# Mutating an antibody against a Pseudomonadota toxin

The target is a toxin from Pseudomonadota, possibly a single domain of it.

Target sequence (residues cited without a prefix): MGIGLAECAEAIREGRLLDQLESTNYPGQKIAVVEHNGYAFAVPYVENDEEIFLKTAFPSRKLTRKYLRN

Starting antibody Fv (heavy chain H:, light chain L:, each numbered sequentially): VH: QVQLVQSGAEVKKPGASVKVSCKASGYTFTSYDMHWVRQAPGQRLEWMGDIYSSSGNTGYNQKFKGRVTITRDTSASTAYMELSSLRSEDTAVYYCARQEGGSLDSWGQGTLVTVSS VL: DIVMTQSPLSLPVTPGEPASISCRSRQSLRINGEPAYLAWYLQKPGQSPQLLIYKNSNRASGVPDRFSGSGSGTDFTLKISRVEAEDVGVYYCFQLLKRPVTFGGGTKLEIK

Co-folded model of the target and the binder:
Amino acid sequence: MGIGLAECAEAIREGRLLDQLESTNYPGQKIAVVEHNGYAFAVPYVENDEEIFLKTAFPSRKLTRKYLRN
Amino acid sequence: QVQLVQSGAEVKKPGASVKVSCKASGYTFTSYDMHWVRQAPGQRLEWMGDIYSSSGNTGYNQKFKGRVTITRDTSASTAYMELSSLRSEDTAVYYCARQEGGSLDSWGQGTLVTVSS
Amino acid sequence: DIVMTQSPLSLPVTPGEPASISCRSRQSLRINGEPAYLAWYLQKPGQSPQLLIYKNSNRASGVPDRFSGSGSGTDFTLKISRVEAEDVGVYYCFQLLKRPVTFGGGTKLEIK
């Protein structure tokens, strides 16, 4: 259940960004909730006025239940 | 062929609610996001929110938070948008639109909602 | 919110002449080195918006090849190589990289 950062970026470009969450542990970092093939991924990222920089991607069973499977 | 057919025009008084329907055909309804966009007379297009048809997960424009509820009925392939506490400023044409590949590729015909005293 | 600013707001054109419509985002629309996807819509008088260009430069089905889109980052352009009477209406740019989803303010193309 994995995804590369290029596929995360494409999912976001195609509008599969389900939510943006604040990071409580890292100022300036946010968590993108990204849908890919029916599963939700937590994607930590930072941004400036010119670009969004994705750090990594984790599959999340909790986020999948919350955002995709009620 | 993708088609989105919306319910008919409505006239409402301030303080009432309106619920607009959008019936989809020609594609697998549960595989796509559906968006709601409105346009007041002479004004720009304004995004209201969306729903992922399979799960019912929604997102809303904060401008409308608390007044907009987007739902769907998967067995009827139909999305709904309900706007409560109507004001005269809510007079607009309301559109549903399907998301595909980073854009809204198919639009309903629009539903005029008129809010007048 | 990602603000999309269009120019000009009004564009009177003589039939047969080219037209160019600009859309600028206040923030760069890039993610990990790749441009975000921008779309263009035409709303003809009395009609629903119709998709013209998706993913920055791809023409939607049935859209004549006189329409082209270009740009990346913060600056995007829609061009019509030879304007025809049927091209009258309001043109909108559009992003859904981030919620809320936003449209440009519109460019009204008219025949003069």

All structures and effects on binding described here are computed predictions, not laboratory measurements.

## Design 1

L:P35A/L:K98I/L:R99H is predicted to be severely damaging relative to the starting antibody, the first incumbent. Originally, the L:Pro35 backbone hydrogen-bonds to Arg13, L:Lys98 forms a salt bridge with Glu47, and L:Arg99 only grazes the target. Isoleucine cannot supply that salt bridge, but the variant has no reliable modelled placement, so the cause remains open.

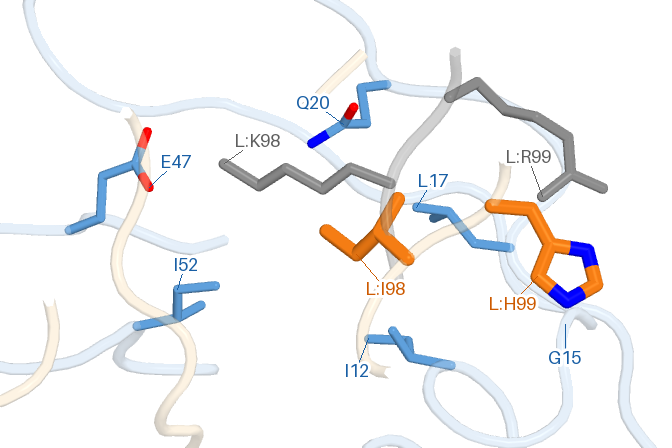
L:K98I and L:R99H near Gly15, Gln20, Glu47 and Ile52, with old side chains gray, new ones orange and target residues blue. Only one of the repeated predictions is pictured each time, with dashes for its possible hydrogen bonds; the discussion ignores those that don't recur across predictions.

## Design 2

With H:D33N/H:N57Y, the modelled interaction gets stronger, and this design becomes the incumbent. In CDR-H2, H:Tyr57 keeps the asparagine's packing against Tyr67 and adds a hydrogen bond to Asp19, plausibly through its longer reach. Position H:33 makes no stable contact before or after, although removing its negative charge could also matter.

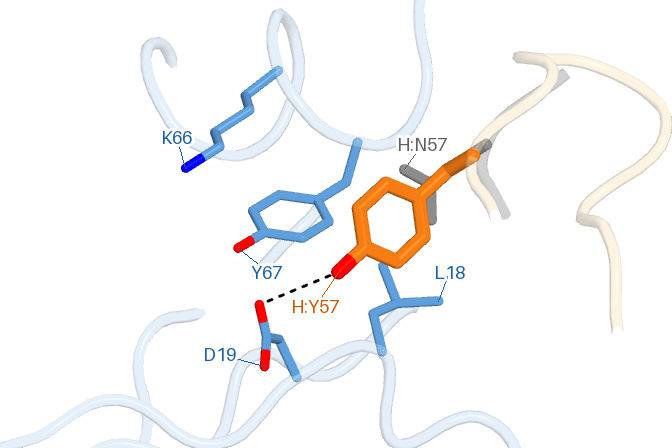
H:N57Y with Leu18, Asp19, Lys66 and Tyr67.

## Design 3

H:Q99V/L:N32V comes out far behind the incumbent in the prediction. H:Gln99 hydrogen-bonds to the backbone of Glu14 and Gly15, which valine only brushes. L:Val32 keeps the backbone pairing with Ile52 and packs against Glu51 and Phe53, but loses the asparagine's bonds to Glu51 and Leu54. The H:Tyr57 bond to Asp19 also disappears. Together, these polar losses may outweigh the new contacts.

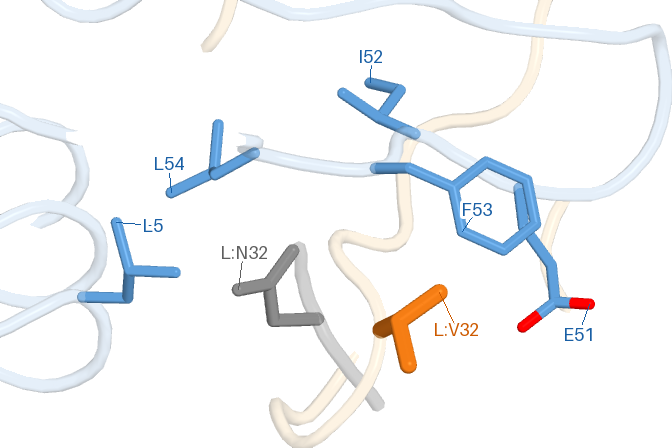
L:N32V with Glu51, Ile52, Phe53 and Leu54.

## Design 4

H:S55M/L:I31L/L:Y37V is predicted to bind much more weakly. H:Met55 still touches Leu68 but lacks the serine's hydrogen bond to the Tyr67 backbone. L:Leu31 preserves the isoleucine's hydrophobic contacts. L:Tyr37 lies across Glu10, Arg13 and Glu14, whereas valine reaches only Arg13, so losing the ring is a plausible contributor.

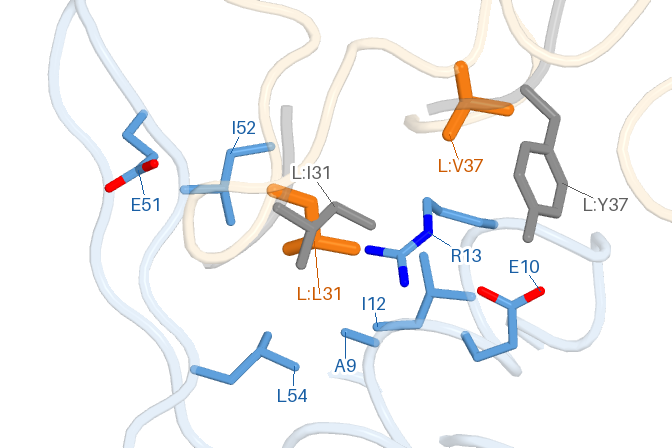
L:I31L and L:Y37V with Ala9, Glu10, Arg13, Ile52 and Leu54.

## Design 5

The modelled interaction gets weaker with L:Q27V/L:N32D. Either residue at L:27 merely skims Asp49. L:Asp32 retains the asparagine's bonds to Ile52 and Leu54, but its backbone bond to Glu51 is gone. A negative charge may be unwelcome beside this acidic stretch.

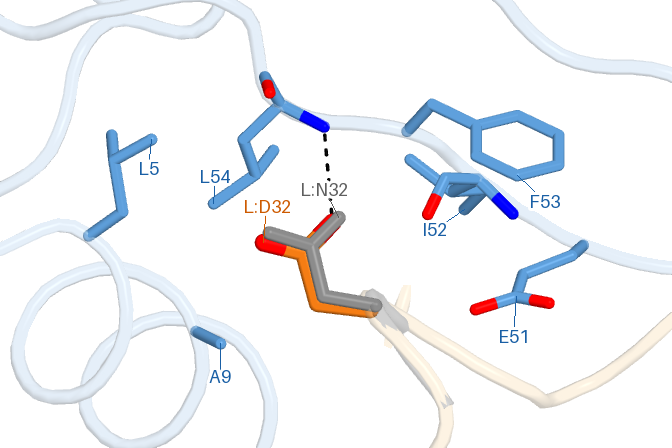
L:N32D with Glu51, Ile52, Phe53 and Leu54.

## Design 6

L:N32V/L:Y37F is predicted to be advantageous and becomes the incumbent. L:Val32 again exchanges polar contacts for packing on Glu51 and Phe53 while staying paired with Ile52. Without the tyrosine hydroxyl, L:Phe37 gives up the Glu10 bond and settles against Ala9, Ile12 and Arg13, a less polar patch of the helix. Meanwhile, H:Asn33 gains hydrogen bonds to Gly15 and Arg16, and the heavy chain releases Leu68. Since L:N32V also appears in Design 3, its effect seems to depend on the accompanying mutations.

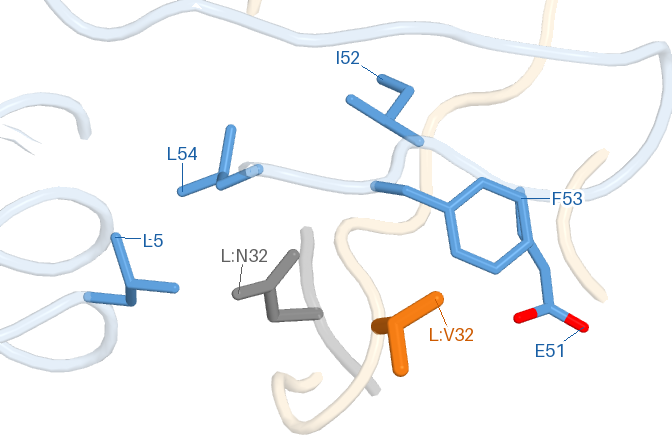
L:N32V beside Leu5 and the Glu51 to Leu54 strand.

## Design 7

H:Y32S/L:V32I/L:L97V falls far behind in the prediction, and the antibody adopts a different pose. L:Ile32 has none of the valine's stable strand contacts. H:Tyr32 and L:Leu97 touch the target only lightly beforehand, and their smaller replacements engage it little or not at all. With the whole pose changed, no single mutation can be blamed.

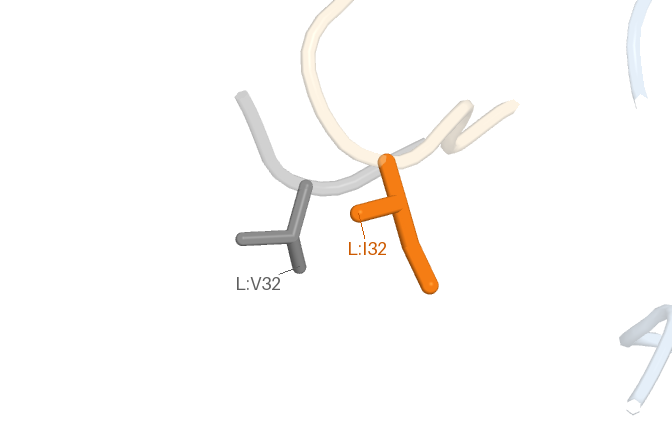
L:V32I, with the old binder laid onto the new pose and no target residue close enough to draw.

## Design 8

L:S28E/L:P35A is predicted to be highly damaging. The variant cannot be placed with confidence, leaving only the old contacts as clues. L:Ser28 hydrogen-bonds to the backbone of Glu50 and Glu51, where a longer, negative side chain might be crowded and repelled. L:Pro35 packs against Arg13, and its ring may also help shape CDR-L1.

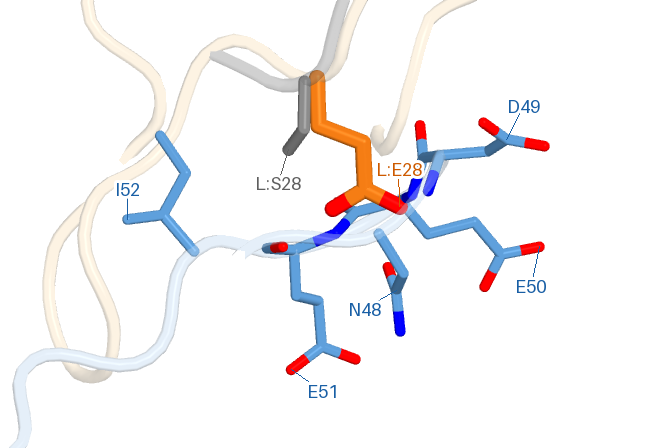
L:S28E, laid onto the earlier pose, with Asp49, Glu50, Glu51 and Ile52.

## Design 9

For L:I31V/L:P35I, the modelled interaction gets much weaker, and no dependable pose emerges. In the incumbent, L:Ile31 rests on Ile52 and Leu54, and L:Pro35 on Arg13. Shortening the first and removing the second's backbone constraint could loosen the loop's fit between strand and helix.

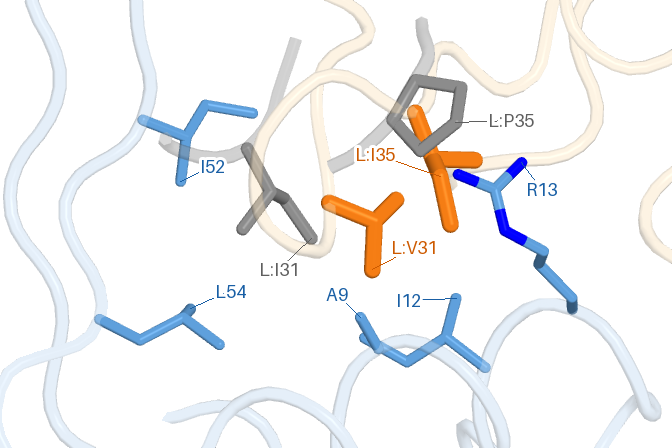
L:I31V and L:P35I, laid onto the earlier pose, with Arg13, Ile52 and Leu54.

## Design 10

H:Y57N/L:P35E/L:K98L is predicted to bind more weakly. By now H:Tyr57 bonds to the Leu18 backbone and packs on Leu18 and Tyr67, all of which asparagine loses. L:Glu35 keeps the backbone bond to Arg13 without the proline's packing. L:Leu98 still touches Gln20 and removes a positive charge near Lys30, but sacrifices the Glu47 salt bridge. Any of these losses could contribute.

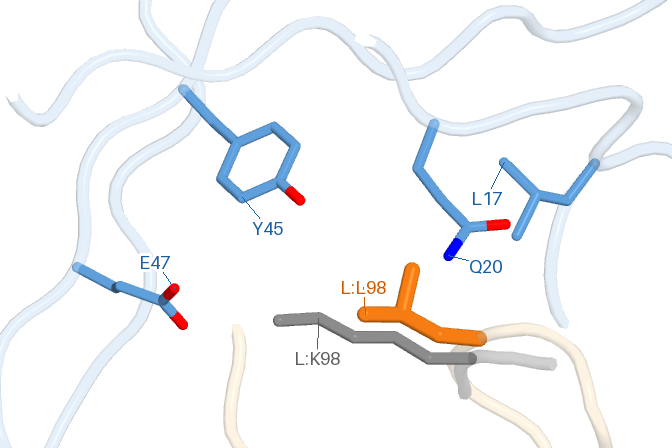
L:K98L with Leu17, Gln20, Tyr45 and Glu47.

## Design 11

H:Y52F/L:I31L comes out behind in the prediction. H:Phe52 packs on Arg16 as tyrosine does. L:Leu31 keeps Ile52 and Leu54 and picks up Ala9, while L:Phe37 loses Ala9. The contacts offer no clear explanation.

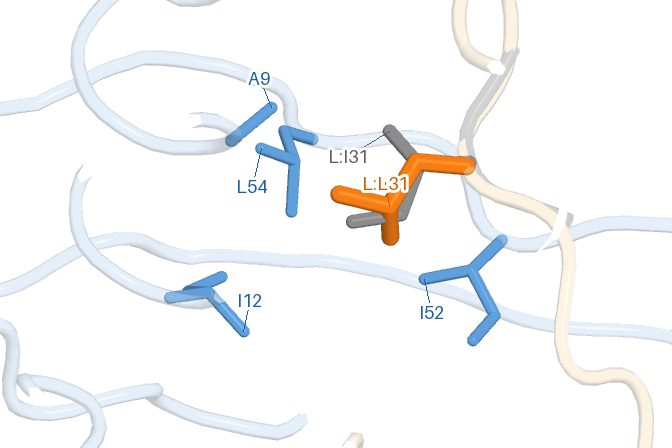
L:I31L with Ala9, Ile12, Ile52 and Leu54.

## Design 12

L:R30N/L:F37S makes the modelled interaction much weaker. L:Asn30 retains backbone pairing with Ile52 but cannot reproduce the arginine's salt bridge to Glu51. L:Ser37 scarcely reaches Arg13, abandoning the patch that phenylalanine covers, and H:Asn33 loses its hold on Gly15 and Arg16. As in Design 4, a small residue at L:37 accompanies a large predicted loss.

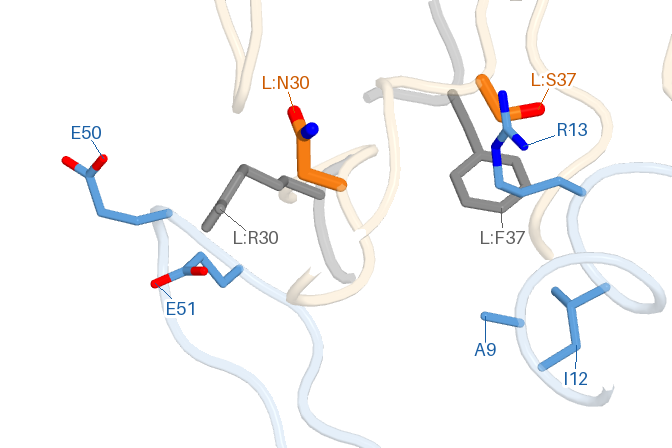
L:R30N and L:F37S with Ala9, Ile12, Arg13 and Glu51.

## Design 13

H:Y52L/H:Q99V/H:S103A is predicted to bind more tightly and takes over as incumbent. H:Leu52 packs on Glu35, where tyrosine lay against Arg16. H:Val99 trades the glutamine's bond to the Arg13 backbone for packing on Glu14, and H:103 remains without stable contacts. H:Asn33 releases Arg16, but new hydrogen bonds join it to Glu14, L:Ala36 to Arg13, and L:Arg99 to Gly15. The gain may reflect better seating around the end of the helix. The contrast with Design 3 suggests that H:Q99V also depends on context.

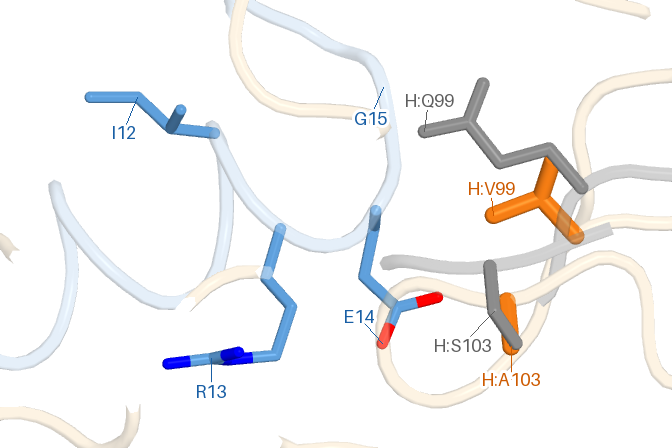
H:Q99V and H:S103A with Ile12, Arg13, Glu14 and Gly15.

## Design 14

H:L52I/H:E100W/L:S28Q is predicted to be damaging. H:Ile52 loses the Glu35 packing, and H:Trp100, like the glutamate, hardly meets Glu14. L:Gln28 gains a hydrogen bond to Glu47 but forfeits the serine's bonds to the Glu50 and Glu51 backbone, perhaps a poor exchange.

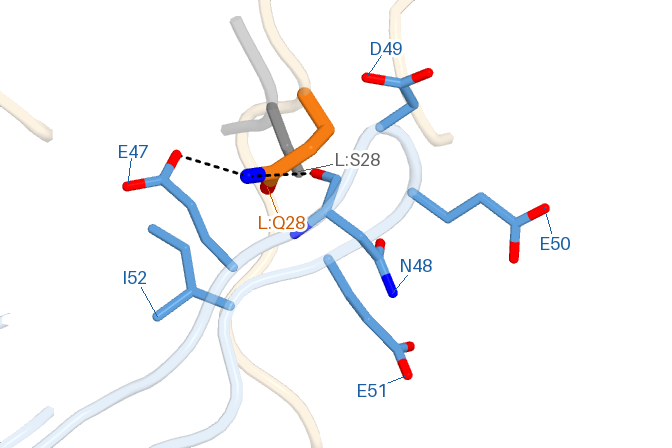
L:S28Q with Glu47, Asp49, Glu50 and Glu51.

## Design 15

H:E100K/L:S28R/L:I31T ends up far behind in the prediction, with no trustworthy pose. Positive charges might seem suited to Glu14 near H:100 and the acidic turn near L:28. However, arginine may be too large for the serine's site, and threonine offers Ile52 and Leu54 less hydrophobic surface than isoleucine. These possibilities cannot be separated.

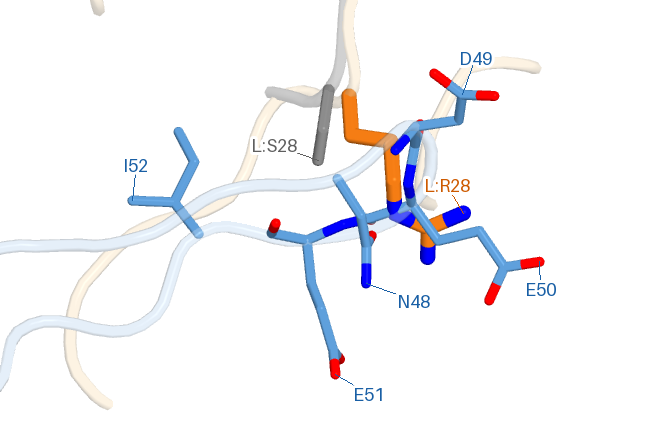
L:S28R, laid onto the earlier pose, with Asp49, Glu50, Glu51 and Ile52.

## What the predictions favor

Design 13 is the best overall, with a confidently modelled interface and much stronger predicted binding than the start. It carries H:D33N/H:Y52L/H:N57Y/H:Q99V/H:S103A/L:N32V/L:Y37F.

Final sequence: VH: QVQLVQSGAEVKKPGASVKVSCKASGYTFTSYNMHWVRQAPGQRLEWMGDILSSSGYTGYNQKFKGRVTITRDTSASTAYMELSSLRSEDTAVYYCARVEGGALDSWGQGTLVTVSS VL: DIVMTQSPLSLPVTPGEPASISCRSRQSLRIVGEPAFLAWYLQKPGQSPQLLIYKNSNRASGVPDRFSGSGSGTDFTLKISRVEAEDVGVYYCFQLLKRPVTFGGGTKLEIK

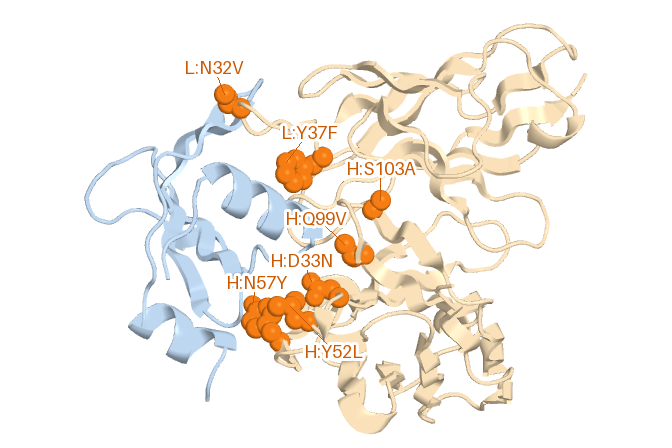
The final complex, with the target pale blue, the binder pale orange and side chains that differ from the start as orange spheres.

Because mutations are always combined, individual preferences are inferences. The predictions favor a CDR-L1 that pairs with the target strand at Ile52: small, polar L:Ser28 at the acidic turn, positive L:Arg30 against Glu51, and branched, hydrophobic L:Ile31 and L:Val32 along Ile52 to Leu54. On the helix, they favor proline at L:35 and an aromatic ring at L:37, both against Arg13. In CDR-L3, positive L:Lys98 complements Glu47.

The heavy chain's best modelled arrangement has neutral, polar H:Asn33 bonding to the backbone of Glu14 and Gly15, compact H:Val99 on Glu14, H:Leu52 on Glu35, and aromatic H:Tyr57 spanning Leu18 and Tyr67.

The predictions argue against enlarging L:28, placing an acid at L:32, shrinking L:37, replacing L:Pro35 or removing either salt bridge. Even conservative swaps at L:31, L:32 and H:52 occur in designs predicted to bind more weakly, suggesting that side-chain shape matters here as well as hydrophobicity.